The target was 7,8-dihydroneopterin aldolase from Kordiimonadaceae.

Target sequence: MADDDLNRATIVPLPARPGLRRVFVRNYTAQARIGVWDHEKQAPQPVRISVDLSVLENGPHHGDELDGVVCYQDVVDTIDFILAGGHIQLVETLAERIAEQTLCDRRVVSVRVMVEKTTAVDGADSVGVEIERHRRA

Starting minibinder sequence: QLEDDLPPLNDAENRAFLRLALAVFRRVKARLKAYARENGLSRAEVRRALRAFRDAMARIYKRLRRQ

Predicted structure:
């Protein structure tokens, strides 16, 4: 076996890996016009949205004045703007739009989005989808 | 009235408009926060102004999406 491969790696210090910062919004509640059923099209319903981003840590920032810092308020603004755009039929569509817009910032490496309807199924705490999307290298 | 005559945006146009609108909103937000720090506006005042701006942009987006 392979102890030749391991041997060369064990004595050379590995370089520090660039870090990832986690940016997240958990359980953001909003009223959404969402769903395919007739009663869903007539009134908004509560949704619960969670978004987790992995963002490249910048190297030495010269203080905190860097442009385009991804922050959790930007994620909330994205959600609110998408929801203000009218009726959406599928929770999958809402999740995809959130993911797509957050990945427009090239520092965002990946995003996980969960969208839950909290009143759609009696007996269930929630139903919904979770998606994960990665920036291509 | 004029908006009623325009065809709805297709999916690619909707995504492009949303991307642009969010970019503009973020830039306005940054400038307003800087202005507020220089001029002593409260967080509540800043929040109110940003909400009004977002709502105006969302009304335009909704009209352009018309389904």
């Amino acid at each position: 076996m392979a102890d030749d491969d391991l041997n060369r790696a064990t004595i050379v210090p590995l370089p520090a890996r660039p870090g990832l910062r986690r940016v997240f919004v958990r359980n953001y509640t909003a009223q959404a016009r969402i769903g395919v059923w007739d009663h869903e099209k007539q009134a908004p319903q509560p949704v619960r949205i969670s978004v987790d981003l992995s963002v490249l840590e910048n190297g030495p920032h010269h203080g905190d004045e860097l442009d385009g810092v991804v922050c959790y308020q930007d994620v909330v603004d994205t959600i609110d703007f998408i929801l203000a755009g009218g009726h959406i039929q599928l929770v999958e569509t809402l999740a995809e739009r959130i993911a797509e817009q957050t990945l427009c910032d090239r520092r965002v490496v990946s995003v996980r989005v969960m969208v839950e309807k909290t009143t759609a199924v009696d007996g269930a705490d929630s139903v919904g989808v979770e998606i994960e999307r990665h920036r291509r290298a | 009235q004029l908006e009623d005559d325009l065809p709805p945006l297709n999916d690619a146009e909707n995504r492009a408009f949303l991307r642009l609108a969010l970019a503009v909103f973020r830039r306005v937000k940054a400038r307003l926060k800087a202005y507020a720090r220089e001029n002593g506006l409260s967080r509540a005042e800043v929040r109110r102004a940003l909400r009004a701006f977002r709502d105006a942009m969302a009304r335009i987006y909704k009209r352009l999406r018309r389904q």

All structures and effects on binding were computational predictions, not measurements.

## Trial 1: positions 21, 29 and 58

The modeled complex suggested that p.Ala21Lys, p.Lys29Leu and p.Ala58Tyr loosened binding versus the starting design, which remained the baseline (the best design so far). Binder Lys29 had formed salt bridges with target Asp74 and Asp77, and both alanines had rested against target Phe81. The variant could not be placed reliably, so lost charge pairing and crowding were only plausible causes.

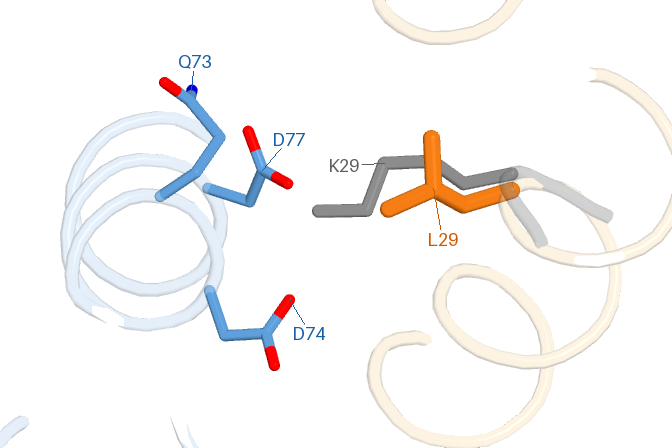
Mutation p.Lys29Leu, overlaid on the earlier pose, with the old side chain gray, the new one orange and target Gln73, Asp74 and Asp77 blue. Only one of the repeated predictions is pictured each time, with dashes for its possible hydrogen bonds; only those that persist from model to model count as bonds in the text.

## Trial 2: positions 21, 25 and 54

After p.Ala21Arg, p.Phe25Tyr and p.Arg54Pro, the binder was predicted to lose affinity, and the baseline stood. Binder Phe25 had contacted target Asp77, while Arg54 had paired with target Asp80 and, like Ala21, touched target Phe81. No dependable pose emerged, but proline cannot form that salt bridge and may have distorted the binder's second helix.

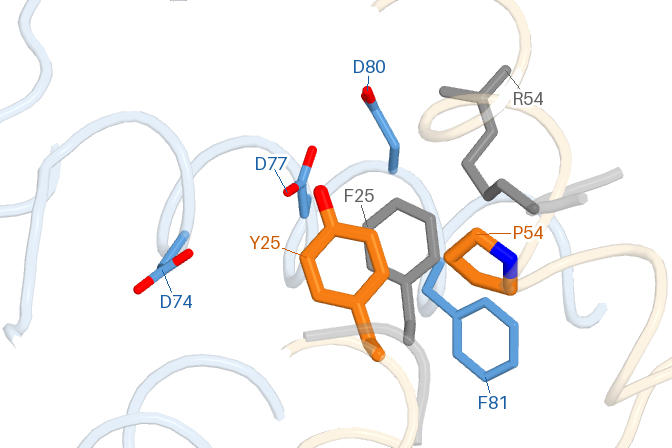
Mutations p.Arg54Pro and p.Phe25Tyr, overlaid on the earlier pose, with target Asp74, Asp77, Asp80 and Phe81.

## Trial 3: positions 25 and 26

With p.Phe25Thr and p.Arg26His in place, predicted engagement of the target was worse, and neither was kept. Binder Phe25 had leaned on target Asp77, and Arg26 had hydrogen-bonded to target Thr78. The variant's placement was too uncertain for contacts to explain the loss.

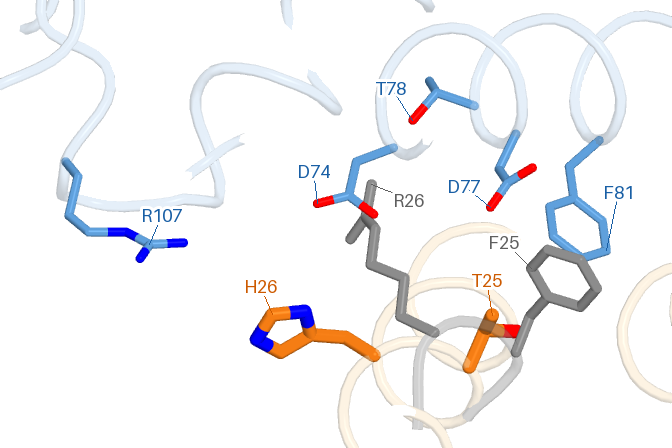
Mutations p.Arg26His and p.Phe25Thr with target Asp74, Asp77, Thr78 and Phe81.

## Trial 4: positions 18 and 65

Modeling suggested that p.Leu18Ile and p.Arg65Lys tightened binding, and both entered the baseline. Binder Ile18 still touched target Phe81, Ile82 and Gln101. Binder Lys65 kept a hydrogen bond to the backbone of target Gly85 and stayed near the like charge of target Arg97. These unchanged contacts explained little, although binder Arg15 gained a backbone hydrogen bond with target Gln101.

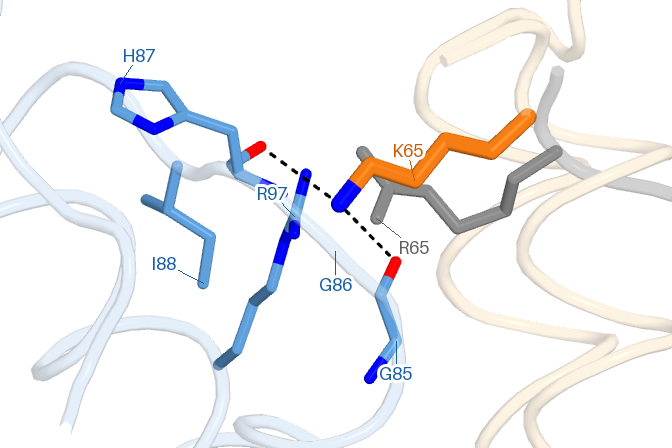
Mutation p.Arg65Lys with target Gly85, Gly86 and Arg97.

## Trial 5: positions 41, 61 and 62

After p.Leu41Ala, p.Tyr61Trp and p.Lys62Arg, predicted affinity rose, and all were carried forward. The larger ring of binder Trp61 reached target Ile82 as well as Phe81 and Gly85. Binder Arg62 stayed against target Gly85 and Gly86 and added a hydrogen bond to the Ala84 backbone. Either could have helped, as could a new contact between binder Phe17 and target Phe81. Binder loop position 41 had no steady partner.

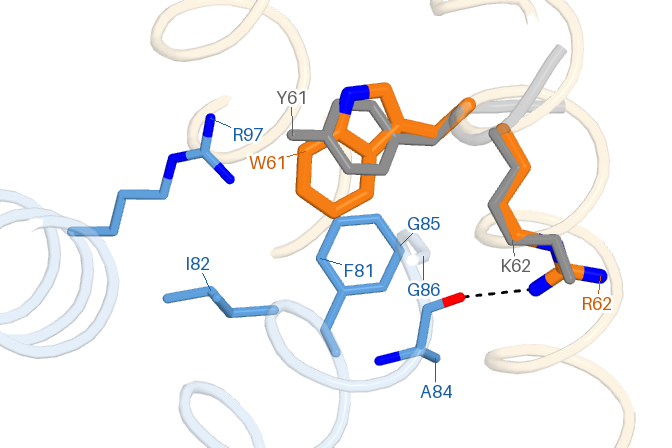
Mutations p.Tyr61Trp and p.Lys62Arg with target Phe81, Ile82, Ala84 and Gly85.

## Trial 6: positions 14, 26 and 30

With p.Asn14Asp, p.Arg26Phe and p.Ala30Arg in place, the target was predicted to be engaged about as well as by the baseline, which was retained. Binder Asp14 and Asp11 gained salt bridges to target Arg97, and binder Phe26 covered target Asp77 as well as Asp74. Binder Arg30 made no lasting contact, and Phe17 left target Phe81. The new ion pairs perhaps barely repaid the cost of shedding water.

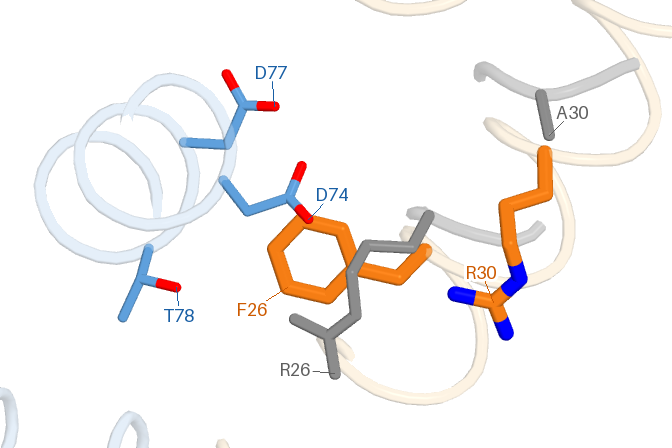
Mutations p.Arg26Phe and p.Ala30Arg with target Asp74, Asp77 and Thr78.

## Trial 7: positions 17, 19 and 58

The modeled complex suggested that p.Phe17Trp, p.Arg19Phe and p.Ala58Gly greatly loosened binding, so the baseline stood. Binder Phe19 still met target Cys104, but Gly58 only grazed target Ala84. Binder positions 17, 18 and 61 all lost target Phe81, although Phe25 gained it, and binder Arg15 lost its salt bridge to target Glu100. The disruption thus seemed to spread beyond the mutated sites.

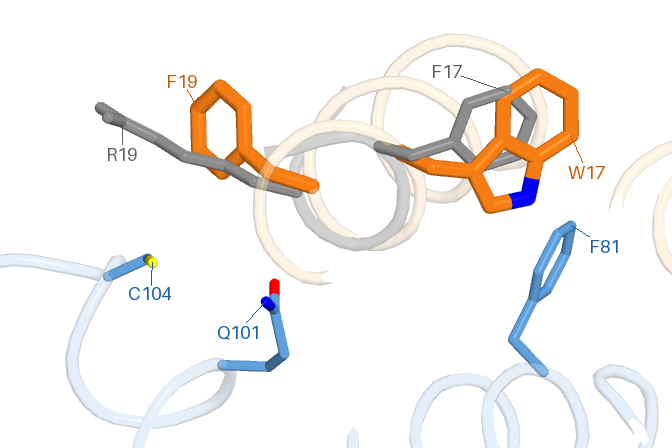
Mutations p.Arg19Phe and p.Phe17Trp with target Phe81, Gln101 and Cys104.

## Trial 8: positions 19 and 58

After p.Arg19Ser and p.Ala58Val, predicted affinity fell sharply, and both were dropped. Binder Ser19 traded target Cys104 for a backbone hydrogen bond with Gln101, while binder Val58 reached target Phe81 as well as Ala84. Binder Phe17 and Arg54 lost their packing against target Phe81 and Asp80, respectively. As in trial 7, replacing Arg19 coincided with losing the bridge from binder Arg15 to target Glu100, a possible shared cause.

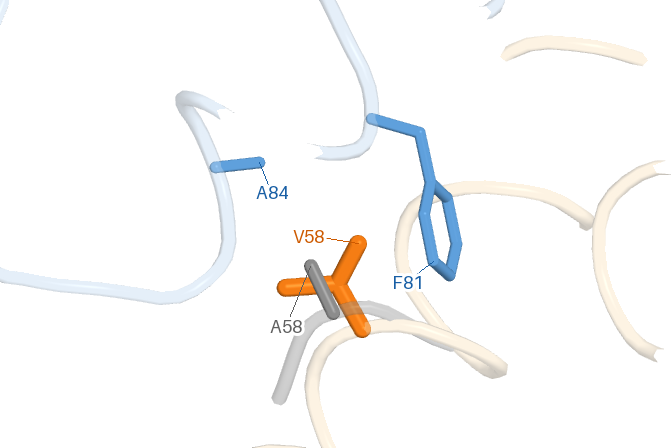
Mutation p.Ala58Val with target Phe81 and Ala84.

## Trial 9: positions 18 and 26

With p.Ile18Leu and p.Arg26Asn in place, modeled engagement was worse, leaving the baseline unchanged. Binder position 18 exchanged target Phe81 for Ile82, and the short Asn26 lost arginine's contact with target Asp74. Binder Phe17 and Trp61 also lost target Phe81 and Ile82, respectively, so thinner packing was a likely explanation.

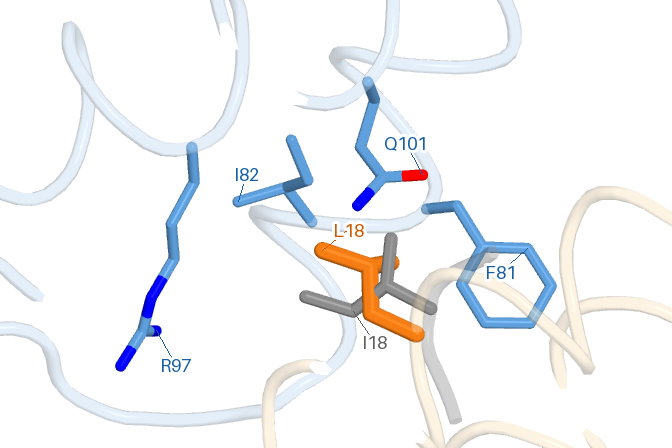
Mutation p.Ile18Leu with target Phe81, Ile82, Arg97 and Gln101.

## Trial 10: positions 18, 21 and 26

Modeling suggested that p.Ile18Leu, p.Ala21Gly and p.Arg26Phe tightened binding, giving a new baseline. This time binder Leu18 kept target Phe81 and Gln101 while adding Ile82 and Arg97, and binder Phe26 spanned target Asp74 and Asp77. Binder Gly21 scarcely met target Phe81, perhaps leaving room for that ring's new contact with binder Phe25. Binder Phe17, Arg19 and Trp61 each lost a contact. Leu18 and Phe26 had appeared earlier without a gain, so context seemed to matter.

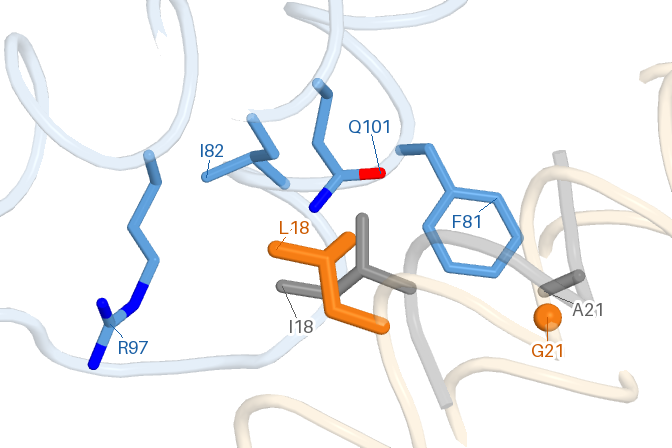
Mutations p.Ile18Leu and p.Ala21Gly with target Phe81, Ile82, Arg97 and Gln101.

## Trial 11: positions 11, 26 and 65

After p.Asp11Leu, p.Phe26His and p.Lys65Met, a large loss of affinity was predicted, and none was kept. Binder His26 gave up target Asp77 but hydrogen-bonded to Thr78. Binder Met65 touched target Gly86 but, lacking a side-chain donor, lost the bond to the Gly85 backbone. Either exchange could have been costly, whereas binder position 11 had no steady contact before or after.

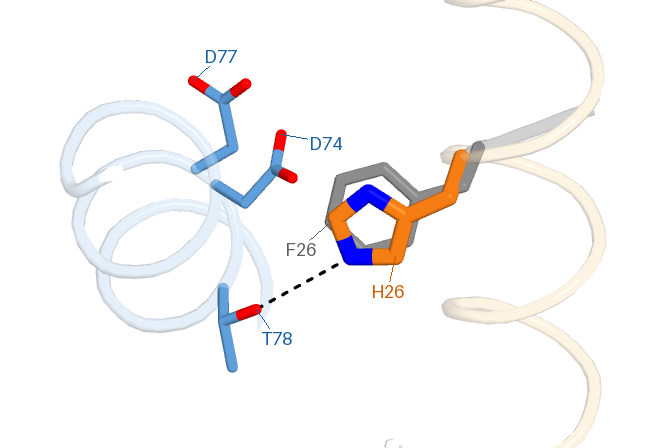
Mutation p.Phe26His with target Asp74, Asp77 and Thr78.

## Trial 12: positions 3, 20 and 58

With p.Glu3Leu, p.Leu20Val and p.Ala58Gly in place, predicted engagement improved, and this variant became the baseline. Binder positions 3 and 20 had no stable target partners. Binder Ala58 had rested on target Ala84, whereas glycine only brushed Ala84 and Gly85. The contacts did not explain the gain, but the result argued against blaming Gly58 alone for trial 7.

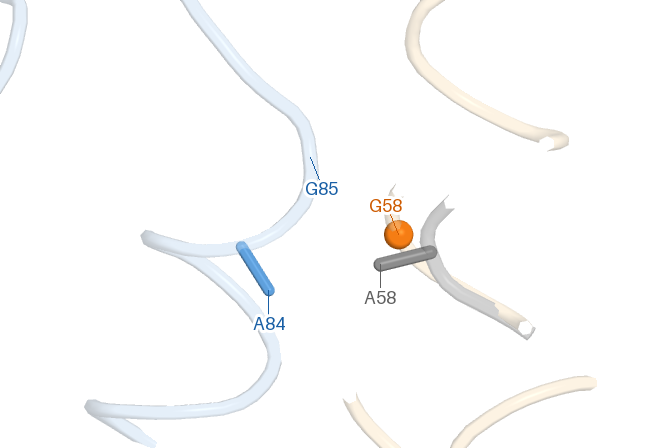
Mutation p.Ala58Gly with target Ala84 and Gly85.

## Trial 13: positions 18 and 62

The modeled complex suggested that p.Leu18Arg and p.Arg62Glu loosened binding severely, and the baseline held. Binder Arg18 paired with target Glu100, but sat near positive Arg97 and abandoned Phe81, Ile82 and Gln101. Binder Glu62 formed a salt bridge with target Arg33 but lost Gly85 and the bond to the Ala84 backbone. New ion pairs apparently could not replace those contacts.

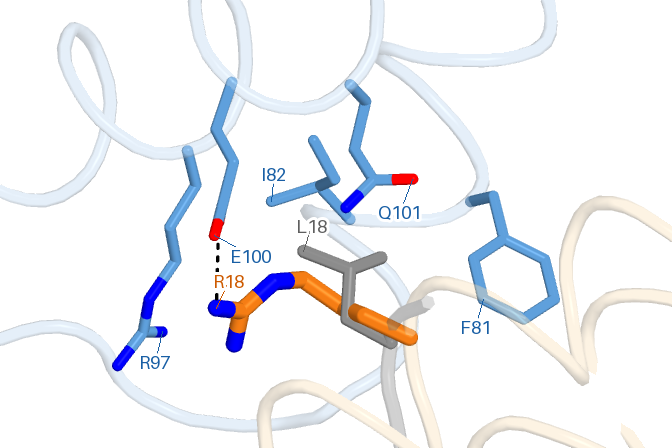
Mutation p.Leu18Arg with target Phe81, Ile82, Arg97 and Glu100.

## Trial 14: positions 18, 54 and 62

After p.Leu18Phe, p.Arg54Gly and p.Arg62Ser, predicted affinity declined, and the variant was set aside. Binder Phe18 touched target Ile82, Arg97 and Glu100 but missed Phe81. Binder Gly54 and Ser62 hardly reached the target, forfeiting its Asp80 salt bridge and Ala84 hydrogen bond, respectively. Any of these losses could have contributed.

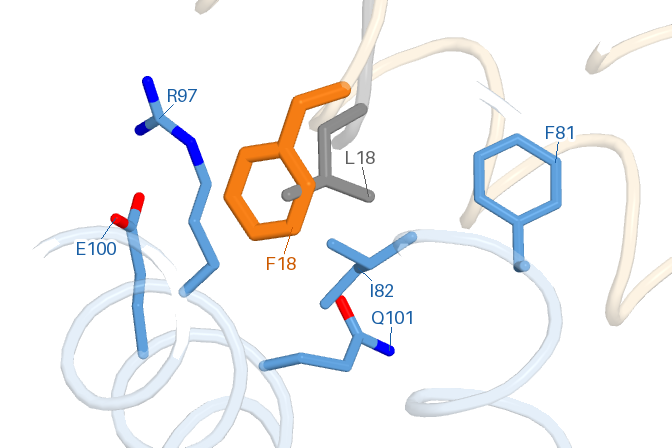
Mutation p.Leu18Phe with target Phe81, Ile82, Arg97 and Glu100.

## Trial 15: positions 14, 18 and 54

With p.Asn14Asp, p.Leu18Val and p.Arg54Glu in place, modeled engagement was far worse, so the baseline stayed. Binder Asp14 again paired with target Arg97, but the shorter Val18 lost target Phe81 and Arg97. Binder Glu54 hydrogen-bonded to the backbone of target Phe81 yet put a negative charge beside Asp80, probably turning attraction into repulsion.

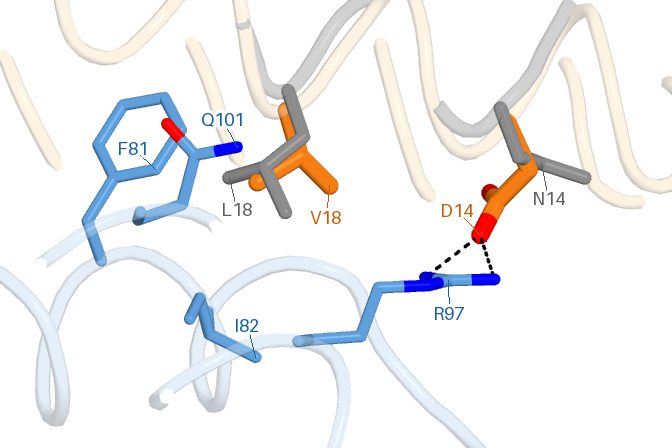
Mutations p.Leu18Val and p.Asn14Asp with target Phe81, Ile82, Arg97 and Gln101.

## Trial 16: positions 22, 26 and 67

Modeling suggested that p.Leu22Val, p.Phe26Gln and p.Gln67Arg loosened binding, and none was retained. Binder Val22 fell short of target Thr78, and Gln26 replaced ring packing with a hydrogen bond to target Asp77. Binder Arg67 lost glutamine's hold on target Gly86 and His87, and binder Phe25 left target Phe81. New contacts from binder Phe17, Arg19 and Lys65 apparently did not compensate.

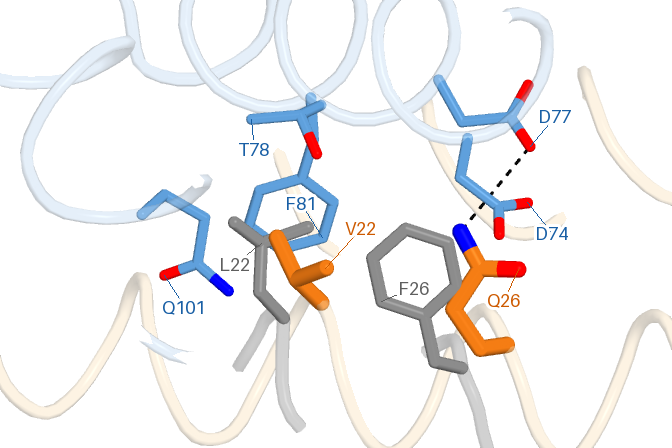
Mutations p.Leu22Val and p.Phe26Gln with target Asp74, Asp77, Thr78 and Phe81.

## What the predictions favored

The best design came from trial 12 and was predicted to bind far better than the start. It carried p.Glu3Leu, p.Leu20Val, p.Ala21Gly, p.Arg26Phe, p.Leu41Ala, p.Ala58Gly, p.Tyr61Trp, p.Lys62Arg and p.Arg65Lys.

Final sequence: QLLDDLPPLNDAENRAFLRVGLAVFFRVKARLKAYARENGASRAEVRRALRAFRDAMGRIWRRLKRQ

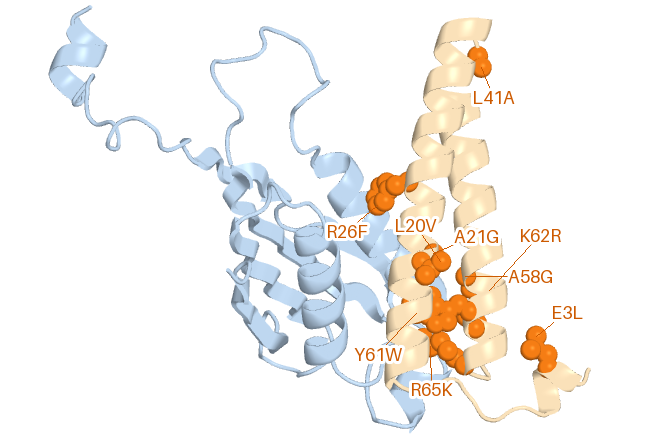
The final complex, with the target pale blue, the binder pale orange and side chains that differ from the start as orange spheres.

Because mutations always came in groups, preferences at single positions remained inferences. The predictions favored a hydrophobic surround for target Phe81, built from binder Leu18, Leu22, Phe25, Met57 and Trp61, with small residues at 21 and 58. Isoleucine also served at 18, and binder Phe26 extended the packing over target Asp74 and Asp77.

Around that core, they favored positive side chains facing target acids: Arg15 for Glu100, Lys29 for Asp74 and Asp77, and Arg54 for Asp80. Binder Arg62, Lys65 and Gln67 supplied hydrogen bonds to the target backbone at Ala84, Gly85 and His87, respectively.

They disfavored variants that enlarged binder positions 21 or 58, replaced Arg19 or Arg54, removed those bonds to the backbone, or drew position 18 away from target Phe81, even when a new salt bridge appeared in exchange.